# A nanobody against a DUF1364 domain-containing protein

The target is a DUF1364 domain-containing protein: MSKSNKLRNSARGQECNIRIPSVCNFNPETTILAHVGSGAGWGGKSRDIEGSFCCSACHDAIDGRTRTPFTAIELKLWAKEGAERTREHWEQIGLIKVPA

The starting nanobody, numbered sequentially along its chain: QVQLQESGGGLVQAGGSLRLSCAASGTILRKKTPGWYRQAPGKEREFVATIIPSGDTGYADSVKGRFTISRDNAKNTVYLQMNSLKPEDTAVYYCAVFDRRVIGGPNLWNYWGQGTQVTVSS

Modelled complex:
């Protein structure tokens, strides 16, 4: 059974982990596993394990589809923080293994 | 009851250095994303630097290579080391903390200090 399918499915109904100020819609019904990383919004190379639970509004913002009052650098780091929180969640619920 | 207290501002000659501090109470900075912003007279507040819990940092292009953000978790304090200062760095510098673990509206997520003045003269 693919671990990636379990990771993507685990985003269903979860709160957004990026939560860009004034952008996040706080609607868990829109949450998906968004791929983030060095090329956030433009790179298709990020793995599911490197992704973040992300609401639809934050997803549009980090992909550059909508305007925000924040710089690209701020958005990139906040998305990376969201991915870190998402991995913490997966570890807490046992979906991924805690490194030794 | 989150409070952020900036210090370390002042008057300095061009080419000089200053170290700003932002001491936090009522929150734990290690788990948050503090940042520095600045506002010069007649201009909008702009991003300067931020640091996320993992320790990764980001800088505005105008300060990259000259400014360094860091934090001391034991003192619950974040710093901005500013080297090679230029007159265009003159501004009020604000510490801000964004807490993305808190559910609420945007204003409940954002905490700002009162600011500290940095003036760079030639």
């Amino acid at each position: 059974m693919s671990k990636s399918n379990k990771l993507r499915n685990s985003a269903r109904g979860q709160e957004c982990n990026i939560r860009i100020p004034s952008v996040c819609n706080f609607n868990p019904e829109t949450t998906i596993l968004a791929h983030v990383g060095s090329g956030a919004g433009w790179g298709g190379k990020s793995r599911d394990i490197e992704g973040s639970f992300c609401c639809s509004a934050c997803h549009d913002a980090i992909d550059g589809r909508t305007r925000t009052p924040f710089t690209a650098i701020e958005l990139k780091l906040w998305a990376k923080e969201g991915a870190e929180r998402t991995r913490e969640h997966w570890e807490q619920i046992g979906l991924i293994k805690v490194p030794a | 009851q989150v409070q952020l207290q900036e210090s370390g501002g002042g008057l300095v000659q061009a080419g000089g250095s200053l170290r700003l501090s932002c001491a936090a109470s009522g929150t734990i900075l290690r788990k948050k994303t503090p940042g520095w912003y600045r506002q010069a007279p007649g201009k909008e507040r702009e991003f300067v630097a931020t640091i996320i819990p993992s320790g990764d940092t980001g800088y505005a292009d105008s300060v990259k290579g000259r400014f360094t953000i860091s934090r001391d978790n034991a003192k619950n304090t974040v710093y901005l080391q500013m080297n090679s200062l230029k007159p265009e760095d003159t501004a009020v510098y604000y510490c801000a903390v964004f807490d993305r673990r808190v559910i609420g509206g945007p204003n409940l997520w954002n905490y700002w200090g009162q600011g500290t003045q940095v003036t760079v003269s030639s």

All structures and binding effects described here come from computation, not measurement.

## CDR2 and the target helix

In comparison to the starting design, the binder carrying isoleucine 52 to tyrosine shows a large loss of predicted affinity. In CDR2, Ile52 rests against Leu77, Lys80 and Glu81 of a target helix. With tyrosine, no reliable binding arrangement emerges, suggesting that the site is sensitive to side-chain shape.

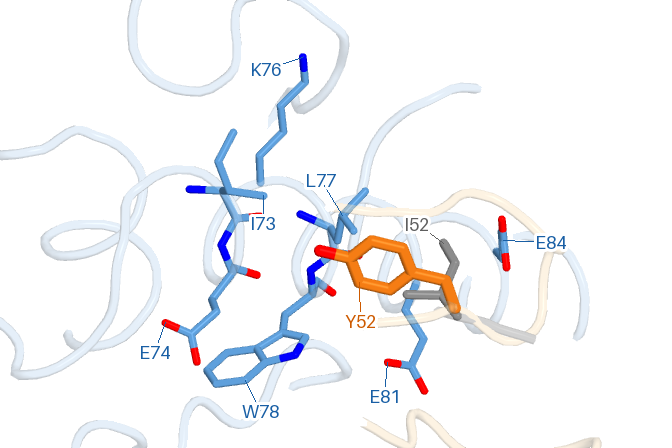
Isoleucine 52 to tyrosine, overlaid on the earlier pose, with the old side chain gray, the new one orange and target residues, including Leu77 and Glu81, blue. Each close-up shows one of several predicted models, with close polar atoms joined by dashes; a bond that most other predictions lack is treated as absent in the text.

A change is made to the binder: threonine 57 to glutamate. Predicted binding is about the same. Either side chain only grazes target Leu77, so the added charge probably has little to act on. Threonine stays.

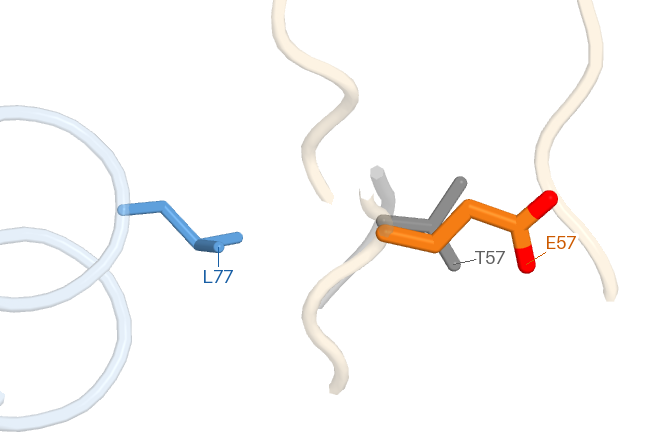
Threonine 57 to glutamate, beside target Leu77.

By the model's reckoning, the glycine 58 to asparagine variant is a far weaker binder than the running best. Gly58 lies just within reach of target Ile73 and Leu77, and the variant cannot be placed with confidence. There may be little room here for a side chain.

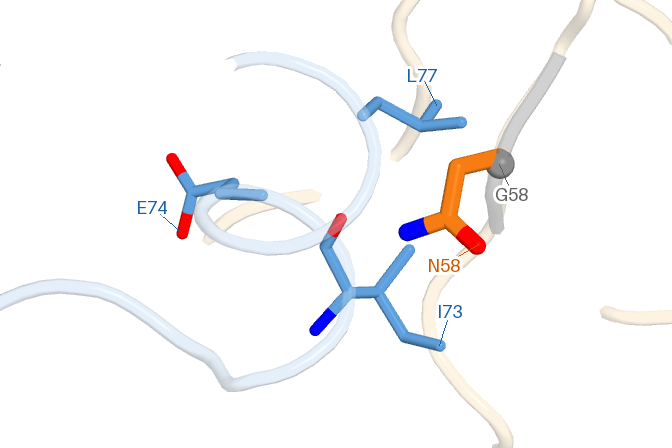
Glycine 58 to asparagine, overlaid on the earlier pose near target Ile73, Glu74 and Leu77.

## The CDRs across the target loop and helix

Compared with the running best, the binder carrying arginine 101 to tyrosine and glycine 104 to threonine shows a gain in predicted affinity. In CDR3, Arg101 bonds to target Arg19 through its own backbone but holds a positive charge near target Arg85. Tyr101 instead lies against target Asn17, Arg19 and Arg85 and hydrogen-bonds to the Asn17 backbone. Next to it, binder Arg100 gains contact with target Pro21 and a bond to the Arg19 backbone, while binder Ile103 leaves target Glu15.

Relief of charge repulsion is a plausible cause, since Thr104 has no stable contact where glycine brushed target Phe26, but neither replacement is tested alone. Both are carried forward in the new running best.

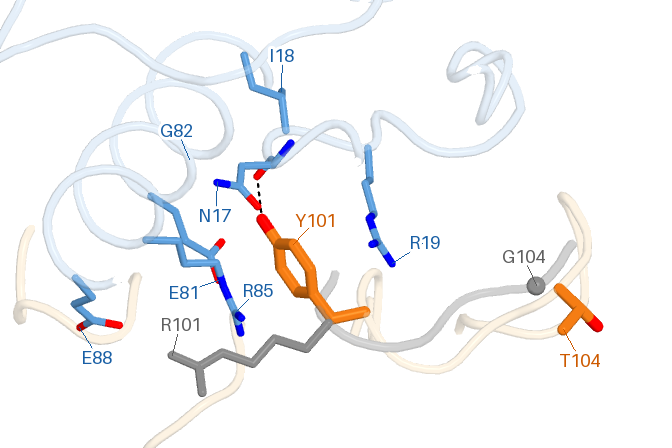
Arginine 101 to tyrosine and glycine 104 to threonine, with target Asn17, Arg19 and Arg85.

The next design changes aspartate 56 to glutamate and arginine 100 to leucine. The predicted outcome for binding is a decline. Glu56 preserves the salt bridge to target Lys80. Leu100 still meets target Pro21 and Trp78, but cannot reproduce arginine's salt bridge to Glu81 or its hydrogen bonds to the Ile18 and Arg19 backbone. These polar losses are the likelier cause, although CDR2 also sheds contacts.

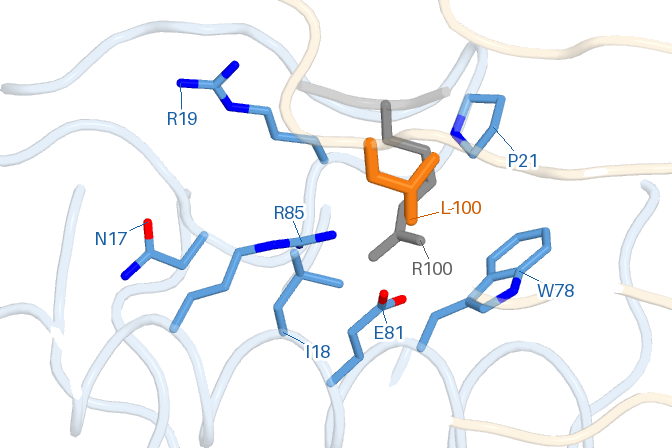
Arginine 100 to leucine, among target Arg19, Pro21, Trp78 and Glu81.

As modelled, the isoleucine 52 to proline variant binds far more weakly than the running best. Isoleucine's fit against target Leu77, Lys80 and Glu81 gives way to an uncertain placement. Proline offers less reach and may also distort CDR2.

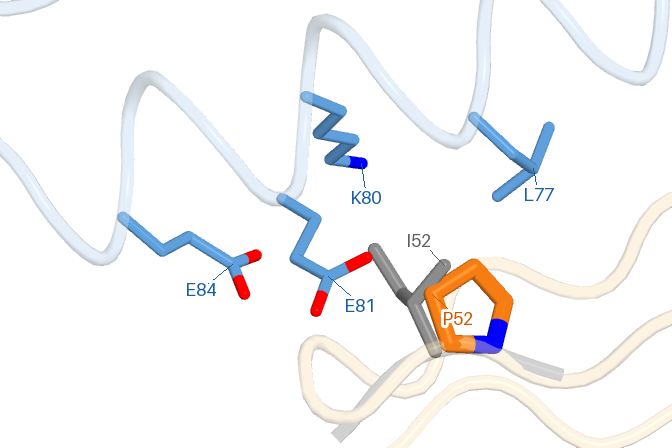
Isoleucine 52 to proline, overlaid on the earlier pose beside target Leu77, Lys80 and Glu81.

Relative to the running best, the binder carrying isoleucine 103 to tyrosine shows essentially no change in predicted affinity. Ile103 now has no lasting target contact, and tyrosine only skims target Arg19, against which binder Arg100 no longer packs. The position seems peripheral, and isoleucine stays.

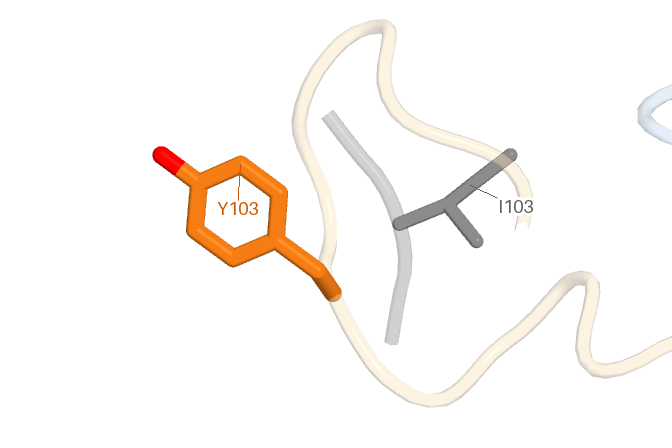
Isoleucine 103 to tyrosine, with the old binder overlaid on the new pose and no target residue close enough to draw.

Two changes are made together: lysine 31 to asparagine and isoleucine 52 to leucine. Computed binding declines. In CDR1, Lys31 lightly touches target Glu81 and Arg85, and asparagine only the latter. Leu52 keeps target Leu77 and Glu81 but loses Lys80, while binder Thr50, Pro53 and Ser54 lose their helix contacts. Leucine's different branching may unsettle CDR2, though the replacements cannot be judged separately.

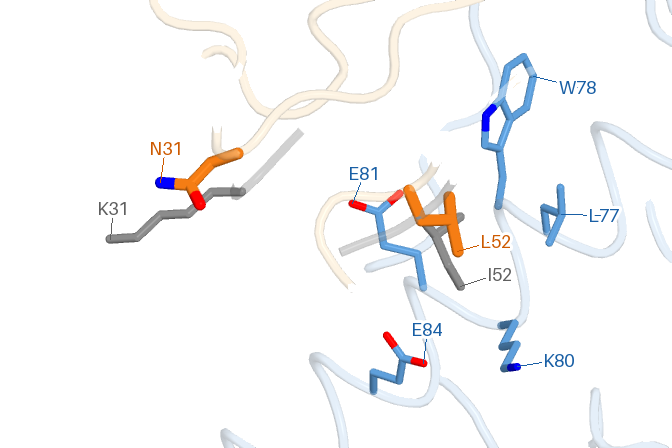
Isoleucine 52 to leucine and lysine 31 to asparagine, with target Leu77, Lys80 and Glu81.

The model makes the arginine 100 to serine variant a far weaker binder than the running best. Serine hydrogen-bonds to target Arg85 but gives up arginine's links to the target's loop backbone, Pro21, Trp78 and Glu81. Binder Thr33 and Ser54 lose their hydrogen bonds too. A short polar group apparently cannot span loop and helix.

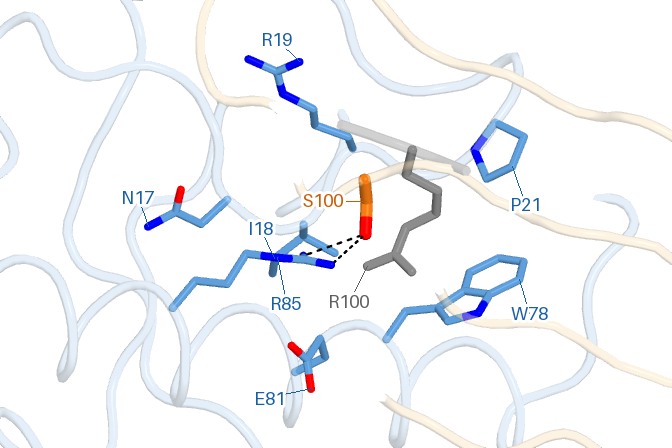
Arginine 100 to serine, among target Arg19, Trp78, Glu81 and Arg85.

In comparison to the running best, the binder carrying serine 54 to glycine shows a gain in computed affinity. Serine's hydrogen bond to target Glu84 is replaced by one from the glycine backbone, and binder Ile52 now reaches Glu84 as well. Binder Asp56 loses some packing but keeps its salt bridge and no longer sits near that glutamate's like charge. Glycine may let the turn settle more comfortably against the helix. This design becomes the running best.

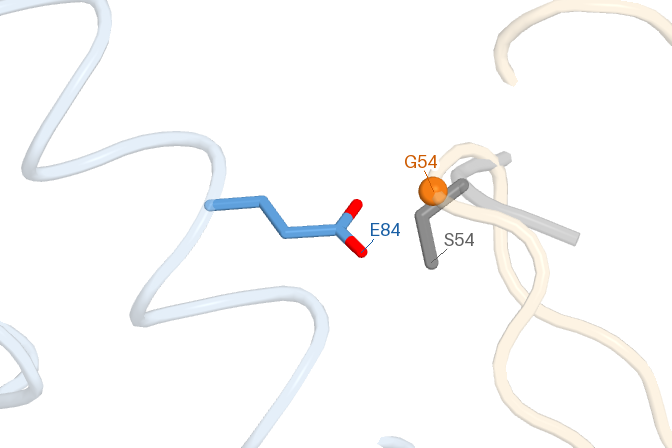
Serine 54 to glycine, beside target Glu84.

The binder next changes arginine 100 to phenylalanine. The predicted outcome is a steep decline in binding. The ring lies against target Asn17, Ile18, Arg19 and Arg85, but the bonds to the target backbone and the salt bridge to Glu81 are gone. Nonpolar bulk seems a poor substitute for arginine's charged, hydrogen-bonding tip.

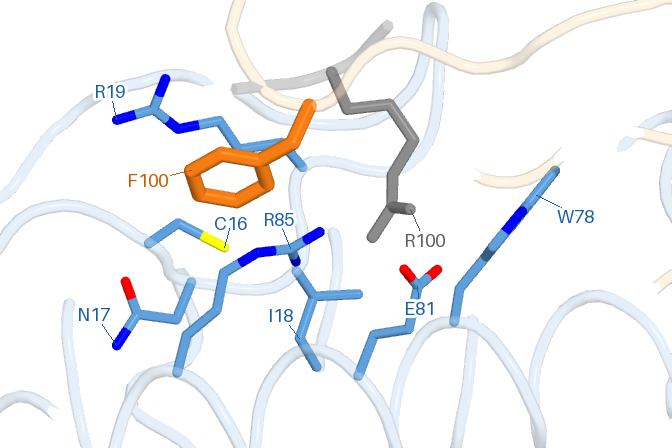
Arginine 100 to phenylalanine, among target Asn17, Ile18, Arg19 and Arg85.

## The margins of the interface

By the model's reckoning, the threonine 57 to serine variant is about as good a binder as the running best. Both residues make only glancing contact with target Leu77, so threonine's methyl group appears to matter little. The replacement is not kept.

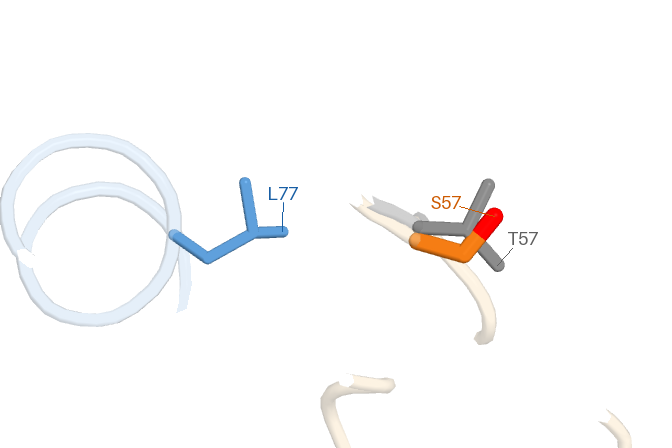
Threonine 57 to serine, beside target Leu77.

Against the running best, the binder carrying glycine 105 to alanine shows a large loss of predicted affinity. Gly105 in CDR3 merely brushes target Phe26, and alanine makes no persistent contact. The contacts do not explain so large an effect; the loop may need a backbone shape that favors glycine.

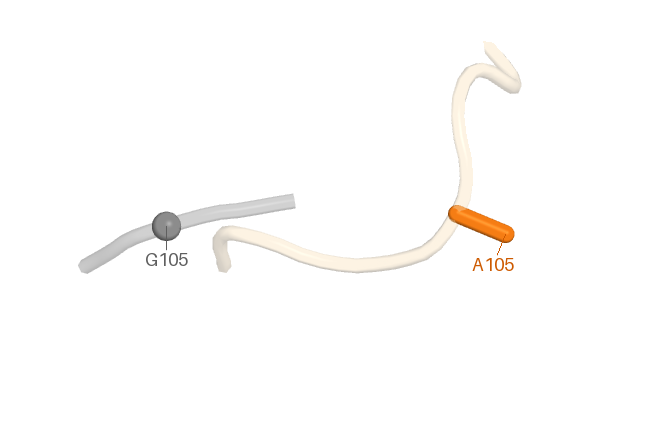
Glycine 105 to alanine, with the old binder overlaid on the new pose and no target residue close enough to draw.

## Along the face of the target helix

The binder receives two replacements: glycine 58 to aspartate and tyrosine 101 to phenylalanine. Predicted binding falls sharply, and no dependable complex emerges. Phenylalanine lacks the hydroxyl that presumably bonds to the target's Asn17 backbone, while aspartate may crowd target Ile73 and Leu77. Given the earlier asparagine result, position 58 alone could account for the loss.

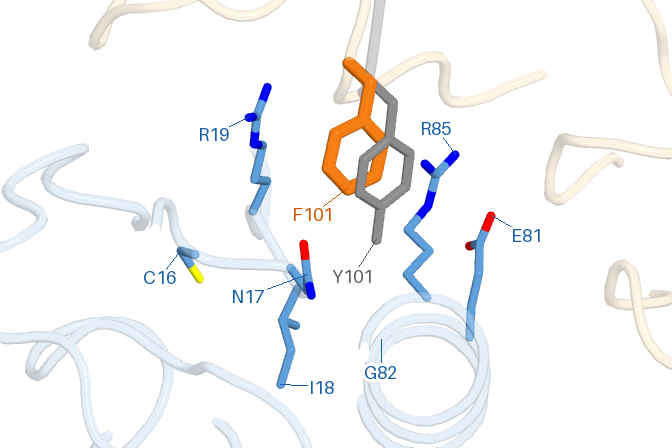
Tyrosine 101 to phenylalanine, among target Asn17, Arg19, Glu81 and Arg85.

As modelled, the variant with proline 53 to alanine and tyrosine 101 to histidine is a weaker binder than the running best. Ala53 trades proline's packing against target Glu81 for a backbone hydrogen bond. His101 touches and bonds to target Arg85 but loses tyrosine's contacts with Asn17, Arg19 and Glu81. The smaller ring may fall short of the target loop, though either replacement could contribute.

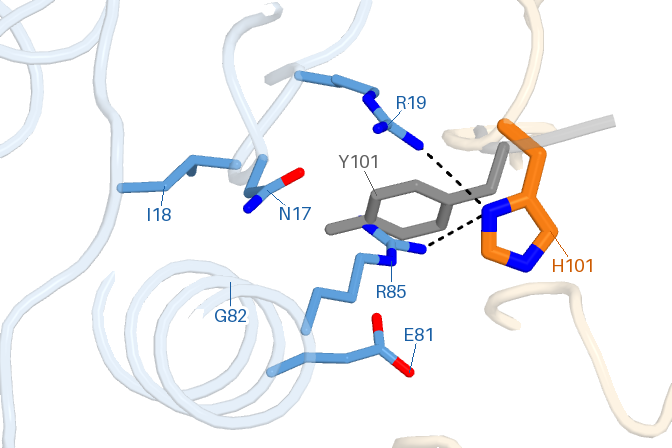
Tyrosine 101 to histidine, among target Asn17, Arg19, Glu81 and Arg85.

Compared with the running best, the binder carrying phenylalanine 98 to valine and glycine 105 to tyrosine shows a large loss of computed affinity. Phe98 in CDR3 covers target Pro21 and Trp78, and Gly105 skims Phe26; the variant finds no convincing position. Valine may leave a hydrophobic gap, but even alanine is poorly tolerated at 105, so the cause is unresolved.

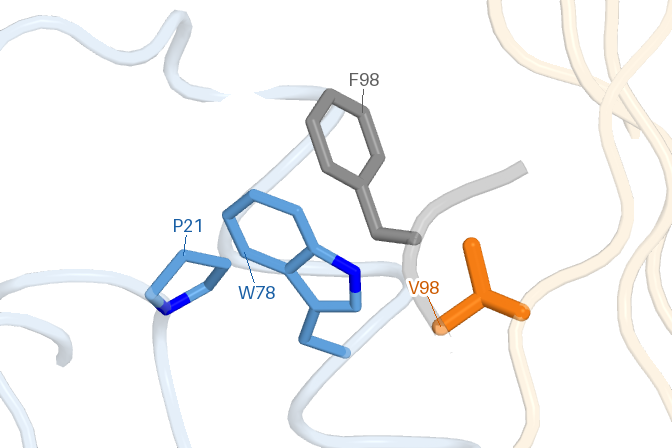
Phenylalanine 98 to valine, beside target Pro21 and Trp78.

Two changes are made in CDR2: glycine 54 to proline and aspartate 56 to arginine. The predicted outcome is a severe decline in binding, with no trustworthy pose. Proline has no backbone NH to offer target Glu84, and arginine puts a like charge where aspartate paired with target Lys80. Either could be responsible.

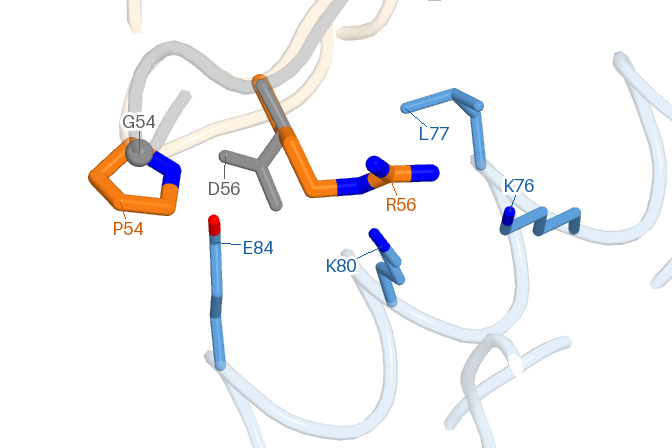
Glycine 54 to proline and aspartate 56 to arginine, overlaid on the earlier pose near target Lys80 and Glu84.

By the model's reckoning, the threonine 33 to valine variant is a far weaker binder than the running best. In CDR1, Thr33 rests against target Trp78 and hydrogen-bonds to Glu81. Valine, similar in size but without the hydroxyl, meets target Leu77 instead. The binder shifts, and its Arg100 and Tyr101 lose their bonds to the target backbone at Arg19 and Asn17. The hydroxyl probably helps hold the interface in register.

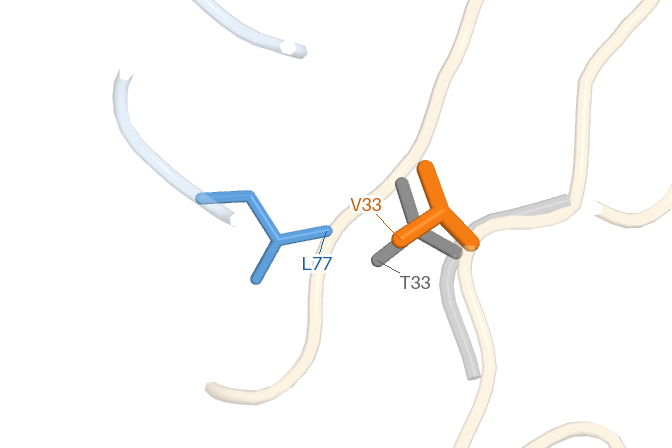
Threonine 33 to valine near target Leu77, with the old binder overlaid on the new pose.

## The interface as a whole

The best design carries serine 54 to glycine, arginine 101 to tyrosine and glycine 104 to threonine. Its complex is modelled with confidence, and it is predicted to bind far better than the starting nanobody.

Its sequence is: QVQLQESGGGLVQAGGSLRLSCAASGTILRKKTPGWYRQAPGKEREFVATIIPGGDTGYADSVKGRFTISRDNAKNTVYLQMNSLKPEDTAVYYCAVFDRYVITGPNLWNYWGQGTQVTVSS

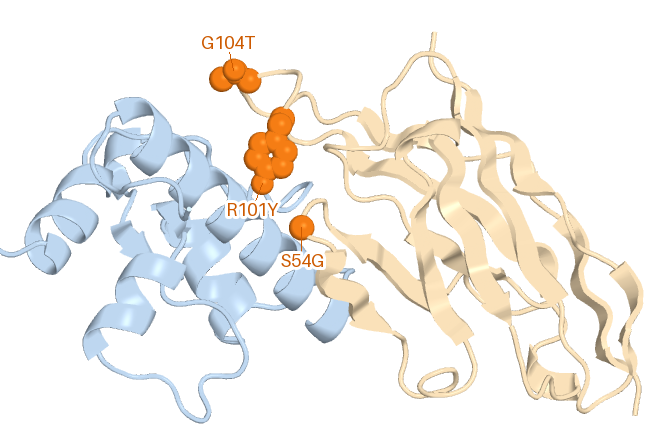
The whole final complex, with the target pale blue, the binder pale orange and side chains that differ from the start as orange spheres.

The predictions favor a binder that holds the target's loop and helix together. Binder Arg100 links the loop backbone to target Glu81, which also accepts a hydrogen bond from binder Thr33. At binder position 101, a neutral, hydrogen-bonding tyrosine appears to suit the space between target Arg19 and Arg85.

Along the helix, the favored CDR2 has a branched isoleucine at 52, glycine at 54 and, probably, an acid at 56 facing target Lys80. The framework's Tyr37 and Phe47, untested here, meet target Glu74, while binder Phe98, Pro106 and Leu108 cover the nonpolar target residues Pro21, Phe26 and Trp78.

Binder positions 57 and 103 tolerate the replacements tried. The predictions argue against removing the polar groups at 33 and 100, reshaping 52, or adding side chains to Gly58 and Gly105, however little those glycines touch the target.